# A nanobody against a HicA family toxin

## The starting design

The starting design was a 123-residue nanobody (VHH) that sat mainly along one helix of its target, a type II toxin-antitoxin system HicA family toxin.

Target sequence: MSTSEFIEEVKKLGYKVRWSHKNVSKRKTKIQLFPSGKKQPIAWVFTNEMNSMRSLGVDNDLFELLVTYSLTPINQRGVT

Starting nanobody: QVQLQESGGGLVQAGGSLRLTCALSERSSSVNILGWFRQPPGKEREFVASLTRRRGSTHYTDSVKGRFTISRDNAENTLYLQMNSLKTEDTAVYYCAAIGKRKGDLYSFFPYWGQGTQVTVSS

In silico complex, binder last:
């Protein structure tokens, strides 16, 4: 699953997506997922790190996408 | 507790086919994703294919697309990996995985692993 595919599928579920660079010193790009109308993310992953997903009690549909992306090899996720 | 046992590995010539089978010991509703991973000689375990239980979606690593097919029994007790047009670079120990939400841990997931089955592809 590429990063663009992951973002597309997450948006189809009704989540908003934001890129975050809060870990600039580690040079990691984070994708944050927000439920519609919420200011707090419910989940995030790093685009350049395996097994990096974190979540706050997500449903099974989002969980499946998060895991599928987290297990995708970095070189197969495409470019940012 | 989910227990997994792989079978169907062996020695095969390049261009050949194998079908791997994974028997699951328990039908747990907490398991959301079934998958196949492999560990090539001297390399880390890598993702091969996954199947989502709720959505029925399949995902493959690029090097196996069009050659490998993940599927399952409708009773949800058995996972398959059909491997066609095998190449020497497909040589690895193949692992079945069952992945679910970690009970009491809302930040990650927890895979259950099988013992592995050796696949050797000779030229």
């Amino acid at each position: 699953m590429s990063t663009s595919e992951f973002i597309e599928e997450v948006k189809k579920l009704g989540y908003k997506v934001r890129w975050s660079h809060k870990n600039v010193s580690k040079r990691k790009t984070k994708i944050q997922l927000f439920p519609s109308g919420k200011k707090q993310p419910i989940a995030w992953v790093f685009t350049n790190e395996m097994n990096s997903m974190r979540s706050l009690g997500v449903d099974n549909d989002l969980f499946e996408l998060l895991v599928t992306y987290s297990l995708t090899p970095i070189n197969q996720r495409g470019v940012t | 507790q989910v227990q997994l046992q792989e079978s169907g590995g062996g020695l095969v010539q390049a261009g050949g086919s194998l079908r791997l089978t994974c028997a699951l010991s328990e039908r747990s509703s907490s398991v959301n994703i079934l998958g196949w991973f492999r560990q090539p000689p001297g390399k880390e375990r890598e993702f091969v294919a996954s199947l989502t239980r709720r959505r029925g979606s399949t995902h493959y690593t690029d090097s196996v697309k069009g050659r490998f097919t993940i599927s399952r029994d409708n009773a949800e007790n058995t996972l398959y990996l059909q491997m066609n047009s095998l190449k020497t670079e497909d040589t690895a120990v193949y692992y079945c995985a069952a992945i679910g939400k970690r009970k009491g841990d809302l930040y990650s997931f927890f895979p259950y692993w099988g013992q592995g089955t050796q696949v050797t592809v000779s030229s």

All structures and binding outcomes here were predicted from models of the complex, and none was measured. Residues are numbered sequentially along each chain, without an antibody numbering scheme.

The helix ran from target N60 to L71. CDR1 lay against its F63, E64 and V67, while CDR2 met its acidic side and reached target E9. CDR3 touched the hydrophobic side and the preceding loop, from target M53 to V58. From the framework, binder F37 and F47 rested on target L71, and binder T61 and D62 hydrogen-bonded to target Q76.

Each candidate was made from, and compared with, the parent sequence, meaning the best design up to that point. Edits always refer to the binder.

## CDR2 and CDR3 on either side of the helix

With R55N+F109R, the binder was predicted to bind less strongly. Binder R55 had formed a salt bridge with target E9 and leaned on L65, while binder F109 had covered target M53, F63, V67 and L71. The candidate could not be placed with confidence, so its new contacts were unknown. Either the lost ion pair or a charge on a hydrophobic patch could have been responsible.

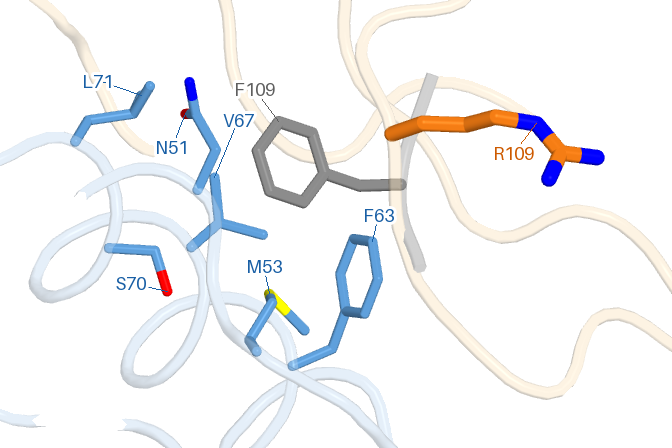
F109R near target M53, F63, V67 and L71, with the old side chain in gray, the new one in orange and target residues in blue. Each close-up shows one of several predicted models, with close polar atoms joined by dashes; the text follows the consensus of the predictions, so the two can differ.

The next candidate carried R55I+Y107N+F109N, and the computed verdict was destabilizing for binding. It also gave no reliable arrangement. It changed the same two positions and removed the ring of binder Y107, which had lain against target R54 and L56. Both candidates had given up binder R55 and F109 together, so their contributions could not be separated.

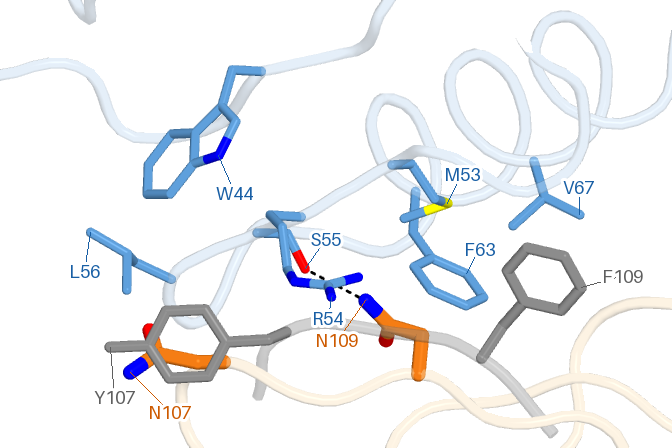
F109N and Y107N near target M53, R54, L56, F63 and V67.

Following T52Y, the modelled complex showed impaired binding. The small binder T52 had fitted against target E64, and with tyrosine the binder found no dependable position. A large ring probably lacked room so close to the helix.

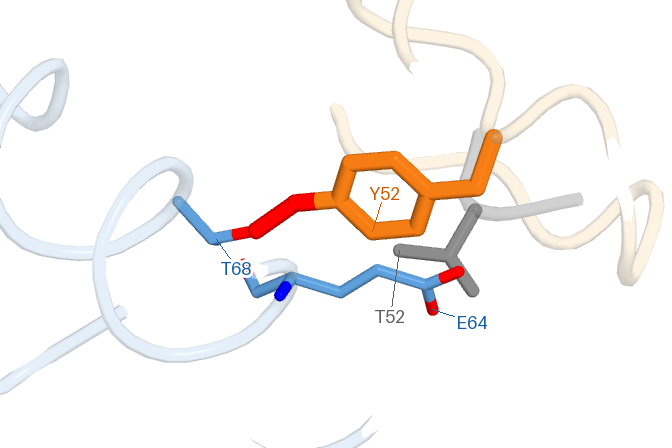
T52Y beside target E64 and T68.

Introducing G100A+F109Y left predicted binding steady. Binder position 100 only grazed target F63 as either glycine or alanine. Y109 kept the hydrophobic contacts of phenylalanine and added a hydrogen bond to target N51, while binder Y107 lost touch with target R54. The extra hydrogen bond came with no net benefit, and the starting design remained the parent sequence.

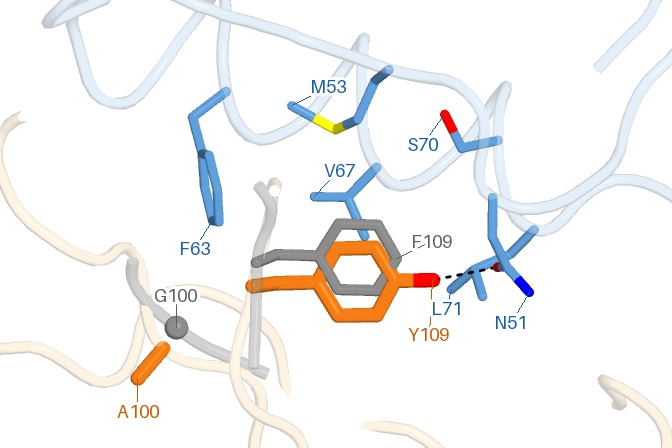
F109Y and G100A near target N51, M53, F63, V67 and L71.

## CDR1 against the helix

Edited by I33F, the binder was expected to bind less strongly. Binder I33 had nestled against target E64 and V67, and the phenylalanine candidate yielded no trustworthy complex. As at binder position 52, the likely difficulty was too much bulk against the helix.

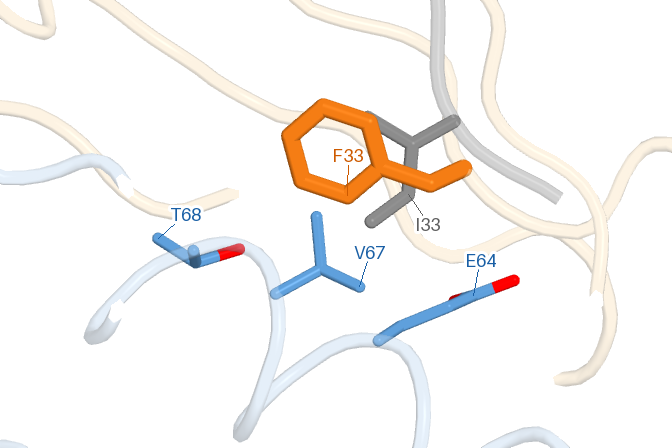
I33F beside target E64, V67 and T68.

For N32L, the predicted verdict was stabilizing. Binder N32 had hydrogen-bonded to target N60 and touched F63, whereas leucine made nonpolar contact with both. Elsewhere, binder Y60 gained a backbone hydrogen bond to target Q76, and binder F109 reached target N51. Covering the aromatic ring of target F63 may have been worth more than a hydrogen bond that water could also supply. N32L entered the parent sequence.

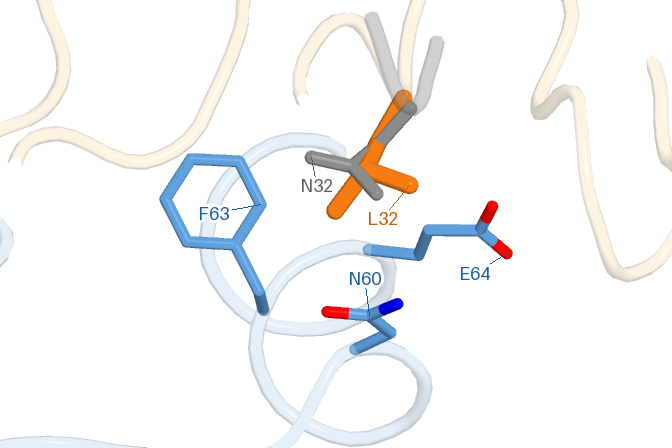
N32L beside target N60, F63 and E64.

## CDR3 at the start of the helix

After K101Q, the complex showed impaired binding in the prediction. Binder K101 had hydrogen-bonded to target N60 and the backbone of V58, and lain along F63. Glutamine kept the V58 and F63 contacts but lost the bond to N60. Binder R53 and R55 also lost backbone hydrogen bonds to target E64, and binder F47 left target P73. A longer, positive side chain seemed better suited to this polar spot.

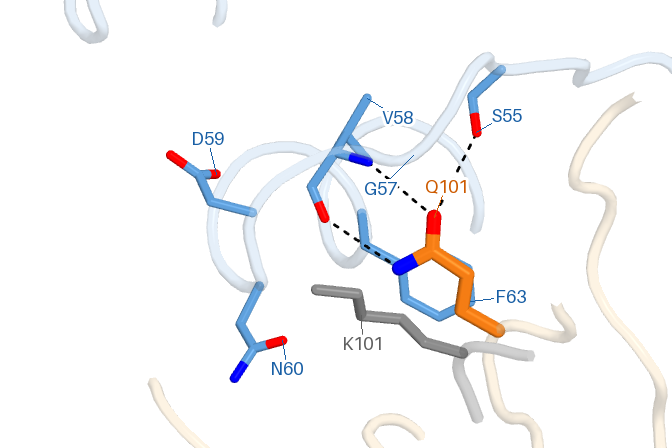
K101Q near target V58, D59, N60 and F63.

When D105E was introduced, modelled binding held steady. Binder D105 had only brushed target S55, L56 and G57, and glutamate brushed S55 alone. Target F63 gained a contact with binder I33 and lost one with binder F109. Lengthening an acid at the rim apparently mattered little, and the edit was not kept.

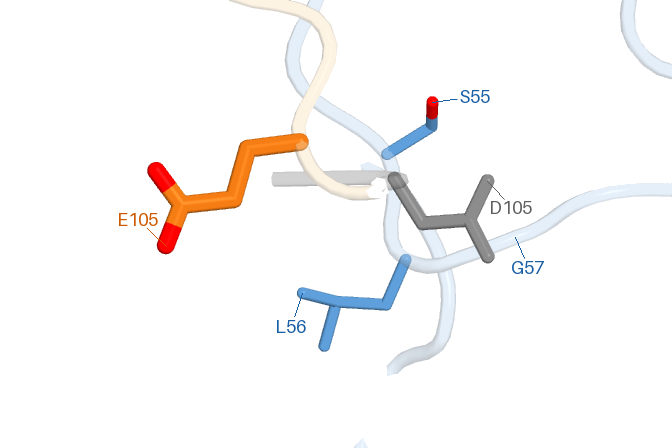
D105E near target S55, L56 and G57.

## CDR1 beside target V67

With I33V, the binder was predicted to bind more strongly. Binder V33 touched target E64 and V67 just as isoleucine had, so the contacts did not explain the gain. Together with I33F, the result suggested a tight space that suited a compact side chain. I33V was carried forward.

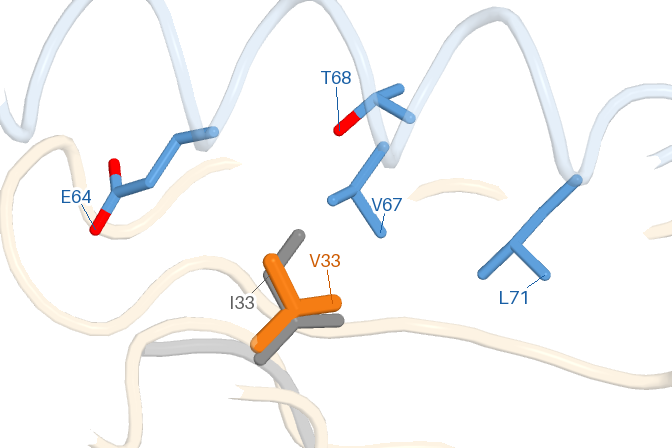
I33V near target E64, V67, T68 and L71.

## CDR3 and the target's strand

The computed verdict on L106V was neutral for binding. In the parent sequence, binder L106 lay against target W44 and L56, whereas the shorter valine merely skimmed S55. Losing those contacts at no evident cost suggested that leucine had contributed little. The parent sequence was unchanged.

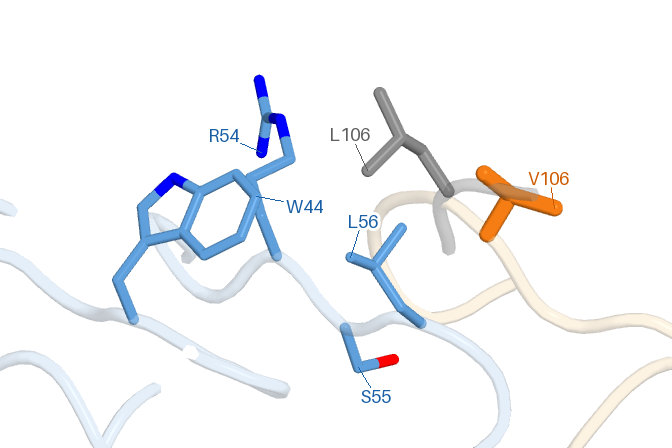
L106V near target W44, S55 and L56.

Following R53L+L106W, the modelled complex showed improved binding. Binder W106 spread over target P41, the strand residues I42, A43 and W44, and the loop residues R54, S55 and L56. Binder L53 kept the backbone hydrogen bond that arginine had made to target E64, though binder L32 lost contact with that residue. The broad indole ring, reaching a surface that leucine and valine had mostly missed, was a plausible source of the gain, but neither edit was tested alone. Both were kept.

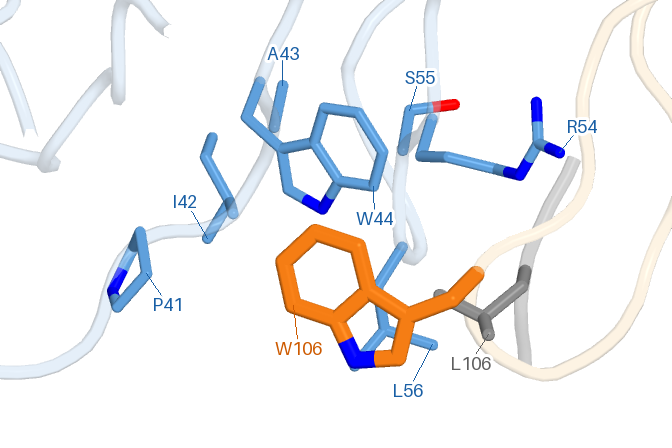
L106W with target P41, I42, A43, W44, R54, S55 and L56.

## The acidic side and the hydrophobic patch

Introducing R54H+S108G+P111R gave tighter predicted binding. Binder H54 kept arginine's contact with target N60 and its backbone hydrogen bond to E64. It touched target D61 without the former salt bridge, which binder R55 now supplied. Binder G108, like serine, was marginal to the interface, while binder R111 hydrogen-bonded to target N51, where proline had made no lasting contact.

Binder L32 regained target E64, but binder F47, I99 and F109 lost target P73, F63 and L71, respectively. No single edit could be credited amid this rearrangement, and all three joined the parent sequence.

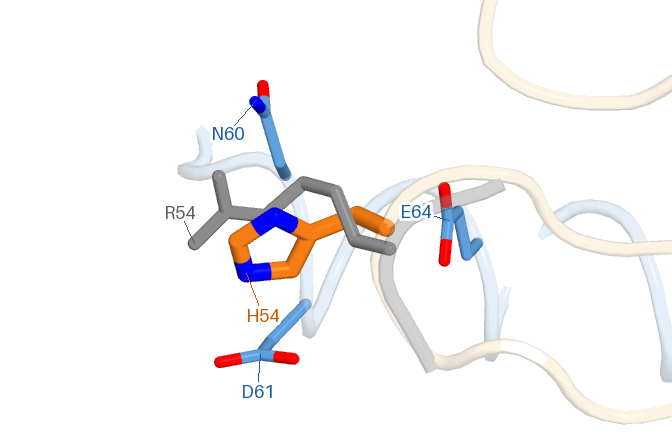
R54H beside target N60, D61 and E64.

Edited by H54F, the binder was expected to bind about as strongly. Like histidine, binder F54 rested on target N60 and D61 and hydrogen-bonded to E64 through the backbone. Either ring appeared to serve, and histidine stayed.

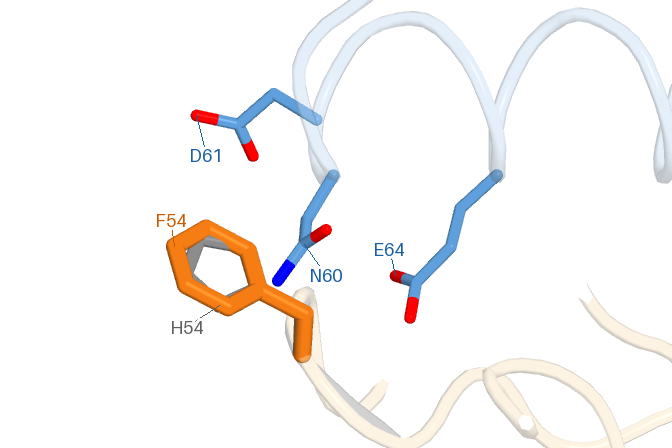
H54F beside target N60, D61 and E64.

For V33I+F109D, the predicted verdict was neutral. Binder I33 touched target E64 and V67, as valine had. Binder D109 retained only target F63, giving up N51, M53 and V67. The contacts did not explain why this loss, combined with reversing a helpful edit, was tolerated. A ring at position 109 was evidently dispensable in this background, which cautioned against blaming that position for the first two candidates. Neither edit was kept.

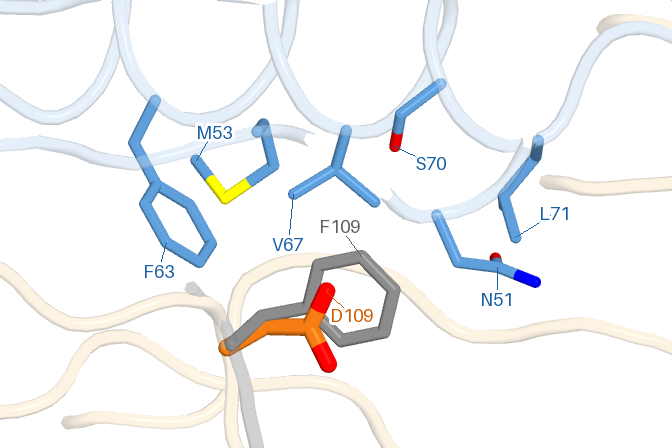
F109D near target N51, M53, F63 and V67.

## The junction of target loop and helix

After K101R+Y107T, the complex showed improved binding in the model. Binder R101 kept lysine's hydrogen bonds to target N60 and the V58 backbone, stayed against F63, and added a bond to the D59 backbone. Binder T107 preserved tyrosine's backbone-to-backbone hydrogen bond with target S55. Binder H54 gained a hydrogen bond to target D61, while binder F109 left target F63. Arginine's additional donors may have suited the backbone carbonyls, although its effect was not isolated. Both edits were carried forward.

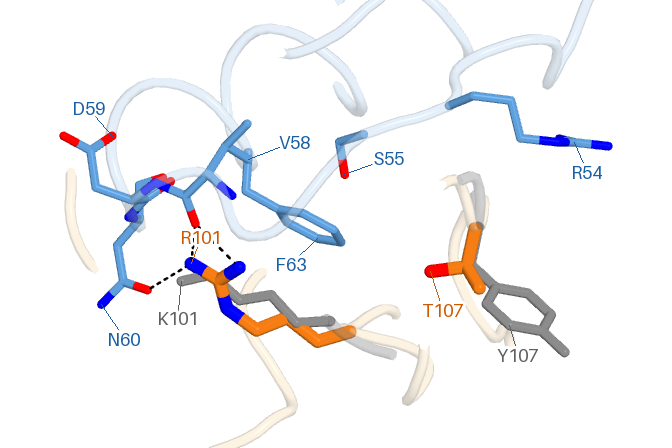
K101R and Y107T near target S55, V58, D59, N60 and F63.

When L32H+T107D was introduced, predicted binding became looser. Binder H32 touched target N60, F63 and E64, as leucine had. Binder D107 kept the backbone bond to target S55, pressed against that residue and added a hydrogen bond to the G57 backbone. Binder F109 regained target F63, but binder V33, D105 and W106 lost target E64, L56 and A43, respectively. A more polar residue over target F63, or a shifted CDR3, could have outweighed the new bond. The parent sequence stood.

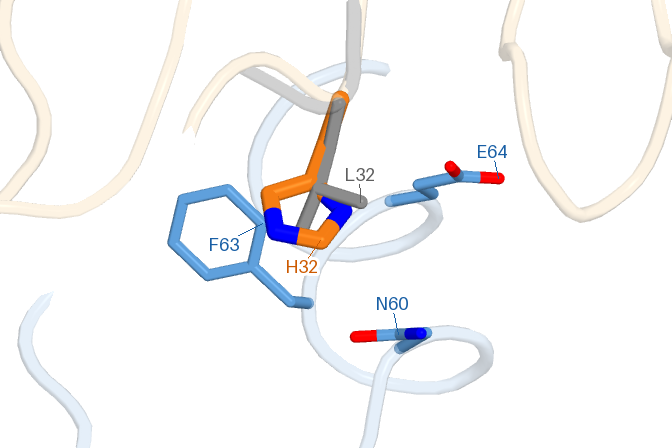
L32H beside target N60, F63 and E64.

## The final design

The best design overall carried N32L+I33V+R53L+R54H+K101R+L106W+Y107T+S108G+P111R. It was predicted to bind far better than the starting design, with a confidently modelled interface.

Final nanobody: QVQLQESGGGLVQAGGSLRLTCALSERSSSVLVLGWFRQPPGKEREFVASLTLHRGSTHYTDSVKGRFTISRDNAENTLYLQMNSLKTEDTAVYYCAAIGRRKGDWTGFFRYWGQGTQVTVSS

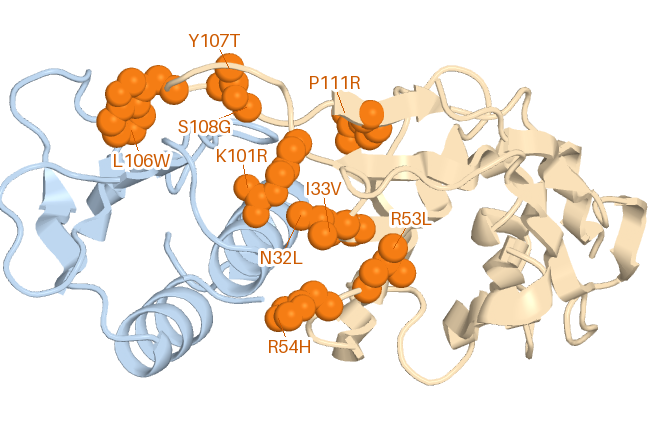
The whole final complex, with the target in pale blue, the binder in pale orange and the side chains that differ from the start as orange spheres.

## What the target wants from a binder

Along the helix, the predictions favored compact side chains: leucine at binder position 32 over target F63, valine at 33 against V67, and threonine at 52 against E64. On the acidic side, they favored keeping binder R55, which ended up paired with target E9 and D61, though it was never edited alone. Histidine and phenylalanine served about equally at binder position 54.

In CDR3, they favored a long, positive side chain at binder position 101 for target N60 and the neighboring backbone. Tryptophan at 106, spanning the target's strand and loop, also belonged to the favored combination. Binder 107 held target S55 through its backbone, while 105 and 109 tolerated some change. The framework contacts with target L71 and Q76 persisted but went untested.

The predictions argued against large aromatics at binder positions 33 and 52, glutamine at 101, the pairing L32H+T107D, and replacing binder R55 and F109 together. An added hydrogen bond was not enough by itself to signal better predicted binding.